Designing a minibinder against a bacterial BrnT family toxin

Target, a BrnT family toxin: MEFEWDEKKAVLNYRKHKIKFEDAIHIFLRFTLEWEDNRHDYGESRFIALGTFDGRVVCCVYTDRGDVRRIISAWKADSHEQRTYYTALSRYAAQGEDGLDGV

Starting minibinder, 93 residues: MLEIEIEYGPDKVEAEVETESGREYKVEIEREDDNYFALAERDDGKSFAVLASPDEKGGFTLVAHGLDEENLRFLARILDLIKEAMDYLRRLR

Structure prediction before any mutation:
Amino acid sequence: MEFEWDEKKAVLNYRKHKIKFEDAIHIFLRFTLEWEDNRHDYGESRFIALGTFDGRVVCCVYTDRGDVRRIISAWKADSHEQRTYYTALSRYAAQGEDGLDGV
Amino acid sequence: MLEIEIEYGPDKVEAEVETESGREYKVEIEREDDNYFALAERDDGKSFAVLASPDEKGGFTLVAHGLDEENLRFLARILDLIKEAMDYLRRLR
């Protein structure tokens, strides 16, 4: 999986949300809860992912173009998004997925 | 001694907790069916969660996610708060 983004958008996102896209992409190394973003007609499929980086729950919007994931925005999850994430993580972990990387 | 401010709401319990070192946590405890969910957010944006599910012996199994060493020590200190919140929310049926 390769990642890309518009550098001007990354700068604006950091000013607004204090999350670097370089850091946000690390959420995809662990459990993520994801769904399609249907808030607008974007002319392409966009997805929202909840994941963790450095002990923080982060929300990330992306679109995929082949093997390249384009990052559109990222922000710290609010309390409702954090609840959604941890609830999903707990259900996933209960299914015995704790050792995915080596078991 | 923890400094605790608690609000008992119609659908959740909220607490603001300050530790002796000046660390602040916002804790929300909610009920879903027979389960309870506690979310604790630290003043630096880190968070952890505790899910309490009924066990077969009339008690609860607790599962925590997002713990580091500091959050684990904090969780140990607020277990009574969580239990009190669960008792309150159970009575709201």
């Amino acid at each position: 999986m390769e990642f890309e983004w518009d550098e001007k958008k990354a700068v604006l996102n950091y000013r607004k949300h204090k999350i670097k896209f370089e850091d946000a992409i690390h959420i995809f190394l662990r459990f993520t809860l994801e769904w399609e973003d249907n808030r607008h007609d974007y002319g392409e499929s966009r997805f929202i992912a909840l994941g963790t980086f450095d002990g923080r729950v982060v929300c990330c919007v992306y679109t995929d173009r082949g093997d390249v994931r384009r990052i559109i925005s990222a922000w710290k999850a609010d309390s409702h998004e954090q609840r959604t994430y941890y609830t999903a993580l707990s259900r996933y972990a209960a299914q015995g997925e704790d050792g995915l990387d080596g078991v | 001694m923890l400094e605790i401010e608690i609000e008992y709401g119609p659908d959740k319990v909220e607490a603001e907790v300050e530790t002796e070192s000046g660390r602040e946590y916002k804790v929300e405890i909610e009920r879903e069916d027979d389960n309870y969910f506690a979310l604790a957010e630290r003043d630096d944006g880190k968070s952890f969660a505790v899910l309490a599910s009924p066990d077969e012996k009339g008690g609860f199994t607790l599962v925590a996610h997002g713990l580091d060493e500091e959050n684990l020590r904090f969780l140990a200190r607020i277990l009574d708060l969580i239990k009190e919140a669960m008792d309150y929310l159970r009575r709201l049926r």

The site combines a helical stretch of the target, from Ser79 to Ala93, with loop residues Asp54 and Gly55 and strand residues Arg56, Val57 and Lys76. The binder meets it with a β-sheet. Binder Phe37, Leu39, Ala49 and His65 gather around target Tyr86, while binder Ser47 hydrogen-bonds to target Gln82 and Tyr86 and pairs backbones with Gly55. Binder Glu30 and Glu32 form salt bridges with target Arg83, as binder Glu41 does with target Lys76.

All structures and binding effects here are computed and would need confirming by experiment. Each mutant is a changed binder, compared with the reference, the best design so far.

Q: Would Glu28→Asp, Glu41→Lys and Ser47→Asp tighten or loosen the grip on the target?

A: Loosen it, the prediction says. No reliable bound arrangement emerges, so any explanation is an inference. Lys41 would face target Lys76 with a like charge, and Asp47 would bring charge into a neutral hydrogen-bond network.

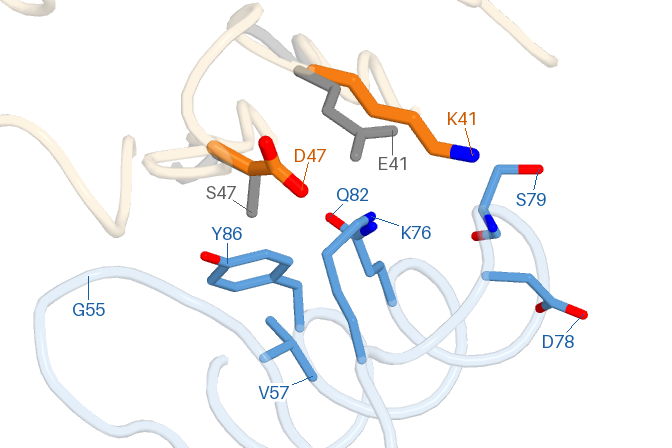
Ser47→Asp and Glu41→Lys overlaid on the reference pose, with old side chains gray, new ones orange and target residues, including Lys76, Gln82 and Tyr86, blue. Only one of the repeated predictions is pictured each time, with dashes for its possible hydrogen bonds; only those that persist from model to model count as bonds in the text.

Q: Would you expect Glu30→Gln, Lys46→Tyr, Phe48→Arg and His65→Tyr to destabilise the complex?

A: Yes, it is predicted to be less stable, and its geometry is uncertain. Neutral Gln30 cannot keep the salt bridge to target Arg83, and Tyr65 may be too large where histidine hydrogen-bonds to target Ser90.

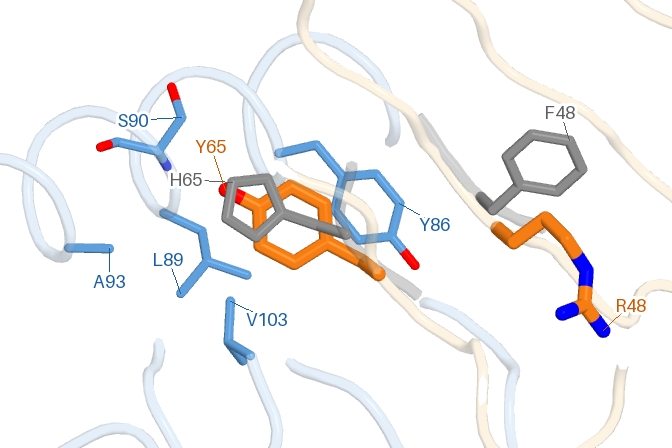
His65→Tyr and Phe48→Arg, with target Tyr86, Leu89 and Ser90.

Q: Does Ala49→Phe with Gly66→Glu improve binding, or is it a liability?

A: It is a predicted liability, with no dependable placement. Binder Ala49 sits against target Tyr86, perhaps leaving no room for a ring. Binder Gly66 only grazes that tyrosine, but its loop may need glycine's flexibility.

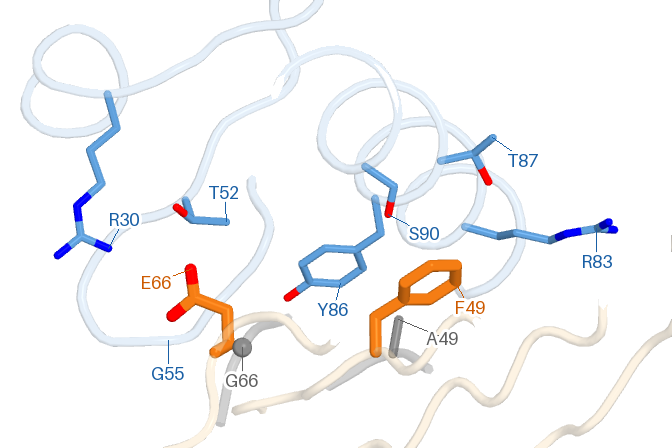
Gly66→Glu and Ala49→Phe, with target Arg83, Tyr86 and Ser90.

Q: Should the mutant with Glu28→Leu, Leu39→Ala and Phe48→Trp bind worse than the reference?

A: Yes, it is expected to bind worse. Its contacts are unresolved, but alanine probably cannot fill Leu39's place against target Ser79, Gln82 and Tyr86. The other two positions scarcely reach the target in the reference.

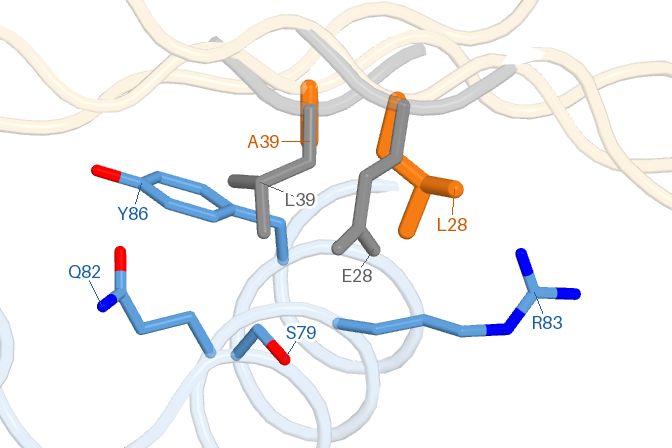
Leu39→Ala and Glu28→Leu overlaid on the reference pose, with target Ser79, Gln82 and Tyr86.

Q: Are Leu39→Phe, Glu41→Arg and Ser47→Thr together an improvement or a regression?

A: A computed regression, without a trustworthy pose. Arg41 would repel target Lys76, and the added bulk at binder positions 39 and 47 may crowd target Gln82 and Tyr86.

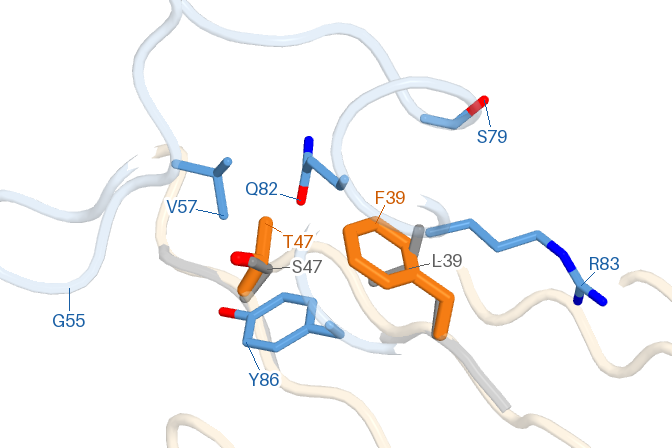
Leu39→Phe and Ser47→Thr overlaid on the reference pose, with target Gly55, Gln82 and Tyr86.

Q: Is Leu39→Phe with Lys46→Leu better, worse or a tie?

A: Worse, by prediction, and the binder finds no clear position. A rigid ring may fit poorly in Leu39's space, while Leu46 removes a long, charged side chain lying along target Gly55 and Arg56.

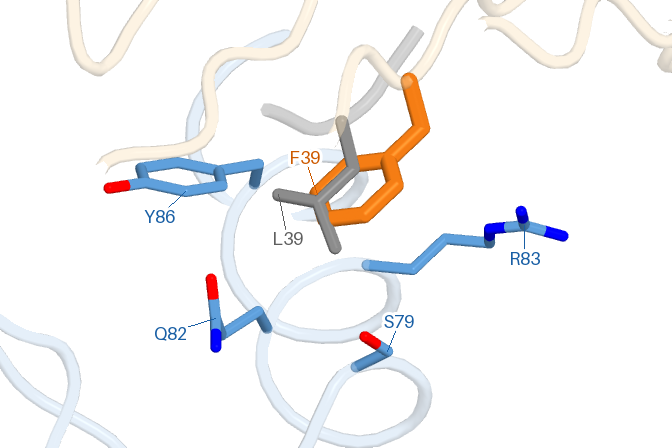
Leu39→Phe, with target Ser79, Gln82, Arg83 and Tyr86.

Q: Would Lys46→Arg, Ser47→Pro, Phe48→Trp and Gly66→Arg tighten or loosen the grip?

A: Loosen it, as modelled. The new contacts are unknown, but proline lacks serine's hydroxyl and backbone NH, so it plausibly disrupts the bonds to target Gly55, Gln82 and Tyr86.

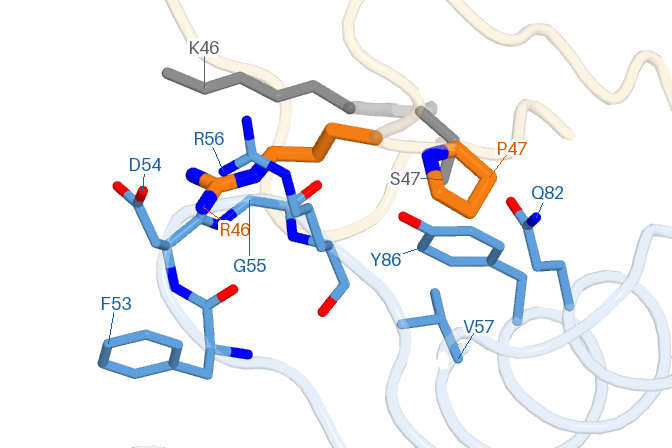
Ser47→Pro and Lys46→Arg overlaid on the reference pose, with target Asp54, Gly55 and Tyr86.

Q: Would you expect Tyr8→Trp, Asp11→Glu and Lys46→Arg to destabilise the complex?

A: No, the complex is predicted to be stabilised. Binder Arg46 keeps lysine's packing against target Gly55 and Arg56, and adds a salt bridge to target Asp54 and a hydrogen bond to its backbone. These probably outweigh the nearby like charge of Arg56. Binder positions 8 and 11 make no lasting target contact, though they may contribute indirectly. This mutant becomes the reference.

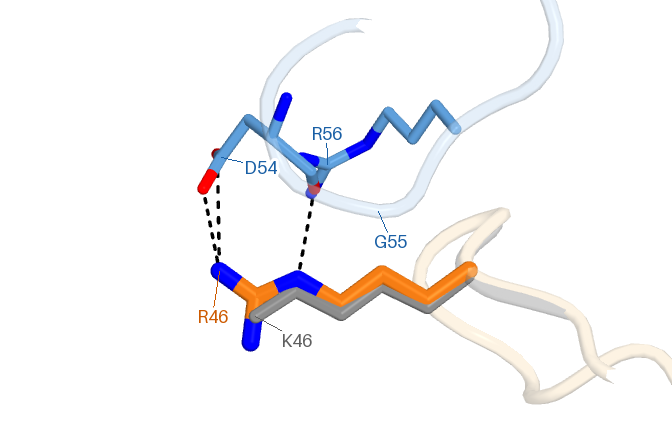
Lys46→Arg, with target Asp54, Gly55 and Arg56.

Q: Do Leu39→Gln, Glu41→Asn, Asp44→Gln and Ser47→Tyr improve binding, or are they a liability?

A: They are a severe predicted liability, leaving no credible pose. Asn41 cannot form the salt bridge to target Lys76, and Tyr47 probably overfills serine's place. Binder Leu39's packing and Asp44's backbone hydrogen bond with target Arg56 may also suffer.

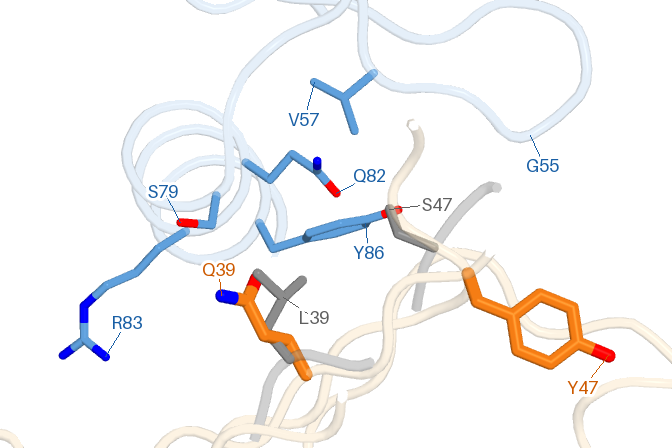
Ser47→Tyr and Leu39→Gln overlaid on the reference pose, with target Gly55, Gln82 and Tyr86.

Q: Should the mutant with Ile6→Val and Leu72→Arg bind worse than the reference?

A: No, it is predicted to bind far better. Neither position, in the binder's first strand and its helix respectively, steadily touches the target before or after, so contacts do not explain the gain. Both mutations are carried forward.

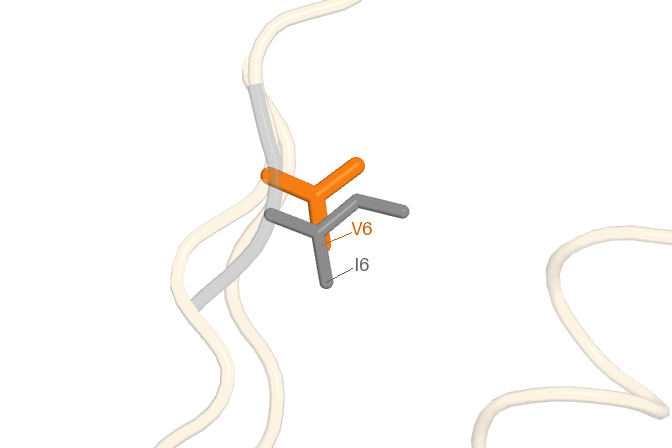
Ile6→Val, with no target residue close enough to draw.

Q: Is Glu32→Gly with Leu39→Gln an improvement or a regression?

A: A large computed regression. Binder position 32 loses its salt bridge and now only brushes target Arg83. Gln39 hydrogen-bonds to target Ser79 and still meets Gln82, but leaves Tyr86, and binder Arg46 stops packing against target Arg56. The new hydrogen bond apparently cannot repay these losses.

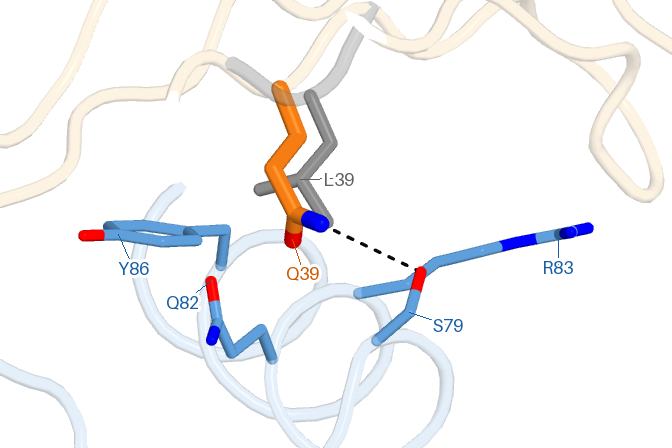
Leu39→Gln, with target Ser79, Gln82, Arg83 and Tyr86.

Q: Are Glu28→Arg, Glu41→Leu and Arg46→Gln together better, worse or a tie?

A: Far worse in the prediction, with no settled binding mode. Leu41 and Gln46 lack the charges that pair with target Lys76 and Asp54, and Arg28 may be repelled by target Arg83.

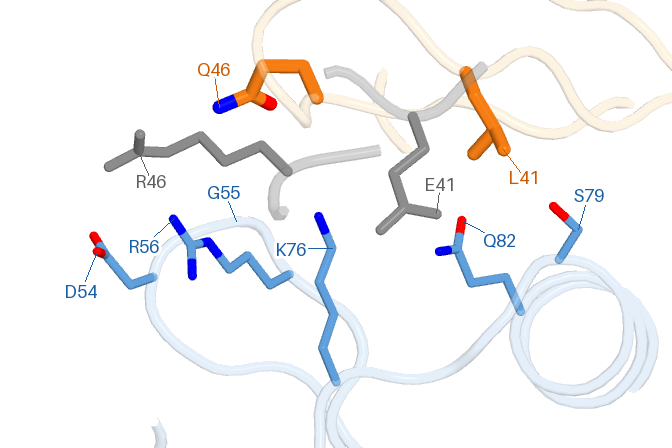
Arg46→Gln and Glu41→Leu, with target Asp54, Arg56 and Lys76.

Q: Would Met1→Glu, Ile4→Val, Leu79→Glu and Met86→Phe tighten or loosen the grip?

A: Tighten it, as modelled. The first two lie near the binder's N-terminus and the others in its helix, all without persistent target contact. Binder Glu30 regains the packing against target Arg83 seen at the start, which suggests an indirect effect. All four enter the reference.

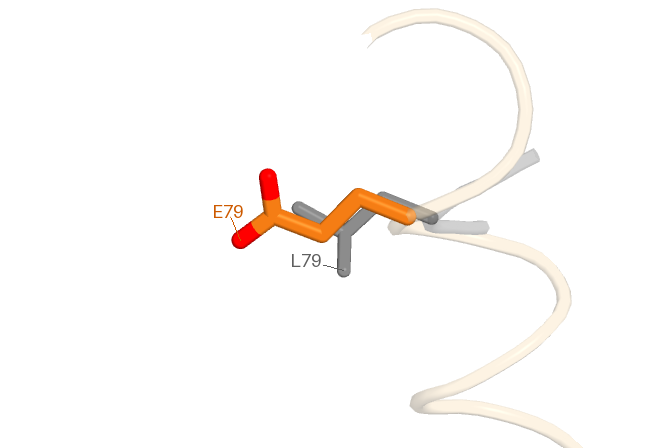
Leu79→Glu, with no target residue close enough to draw.

Q: Would you expect Ile29→Pro and Glu30→Trp to destabilise the complex?

A: Yes, strong destabilisation is predicted. Trp30 rests on target Arg83 but cannot pair with its charge, and Pro29, off the interface, may distort the third strand. Binder Phe37 shifts from target Arg83 and Tyr86 to Thr87, and binder His65 loses its hydrogen bond to target Ser90. A new one from binder Glu41 to target Gln82 seems insufficient compensation.

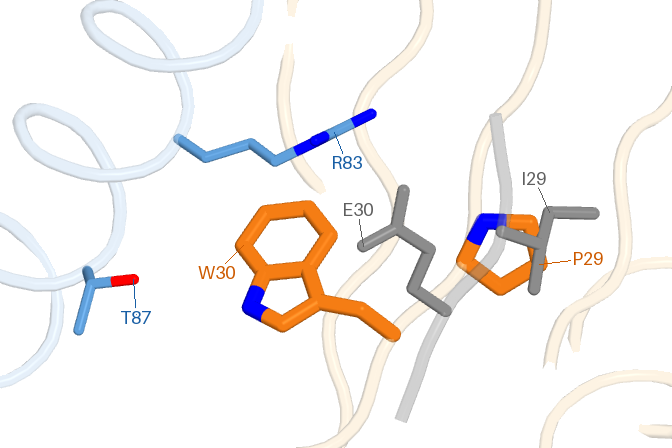
Glu30→Trp and Ile29→Pro, with target Arg83 and Thr87.

Q: Do Phe37→Val, Leu39→Phe, Glu41→Ile and Ser47→Gly improve binding, or are they a liability?

A: They are a major predicted liability, and the binder cannot be placed reliably. Val37 probably covers less of target Arg83 and Tyr86, Ile41 forfeits a salt bridge, and Gly47 has no hydroxyl to offer.

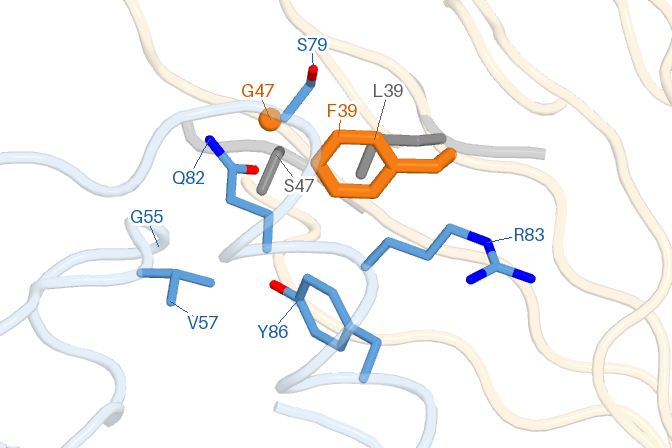
Leu39→Phe and Ser47→Gly, with target Gly55, Gln82 and Tyr86.

Q: Should the mutant with Phe37→Glu and His65→Ile bind worse than the reference?

A: Yes, it is expected to bind far worse. Where phenylalanine lies against target Arg83 and Tyr86, Glu37 merely skims Arg83 and Thr87, forming no salt bridge. Ile65 keeps the packing with target Tyr86, Leu89 and Ser90 but loses the hydrogen bond to Ser90. Either loss could matter.

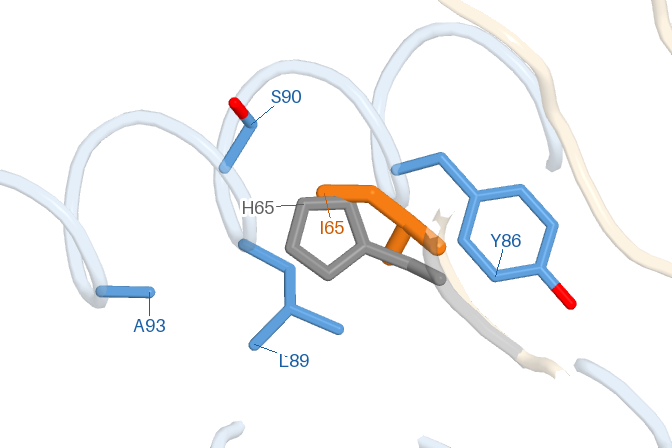
His65→Ile, with target Tyr86, Leu89, Ser90 and Ala93.

The best design carries Met1→Glu, Ile4→Val, Ile6→Val, Tyr8→Trp, Asp11→Glu, Lys46→Arg, Leu72→Arg, Leu79→Glu and Met86→Phe. It is predicted to bind far better than the start, with a confidently modelled interface.

Final sequence: ELEVEVEWGPEKVEAEVETESGREYKVEIEREDDNYFALAERDDGRSFAVLASPDEKGGFTLVAHGLDEENRRFLARIEDLIKEAFDYLRRLR

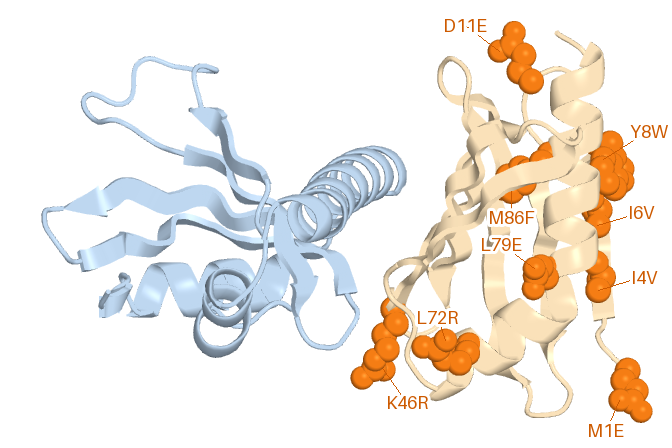
The whole final complex, target pale blue and binder pale orange, with side chains that differ from the start as orange spheres.

The predictions favor a binder that surrounds target Tyr86 with an aromatic ring at position 37, leucine at 39, a small alanine at 49 and histidine at 65, which joins binder Leu51 against target Ser90. They favor serine at 47 for its compact hydrogen bonding, along with backbone bonds to target Gly55 and Arg56. Charges are best matched: binder Glu28 and Glu30 pair with target Arg83 in the final design, binder Glu41 with target Lys76, and binder Arg46 with target Asp54. Changes away from the interface can also help considerably.

The predictions disfavor mutants that remove or reverse those charges, put proline in the strands, or alter the size or polarity of the residues around target Tyr86. Because every mutant combines mutations, these preferences at single positions remain inferences.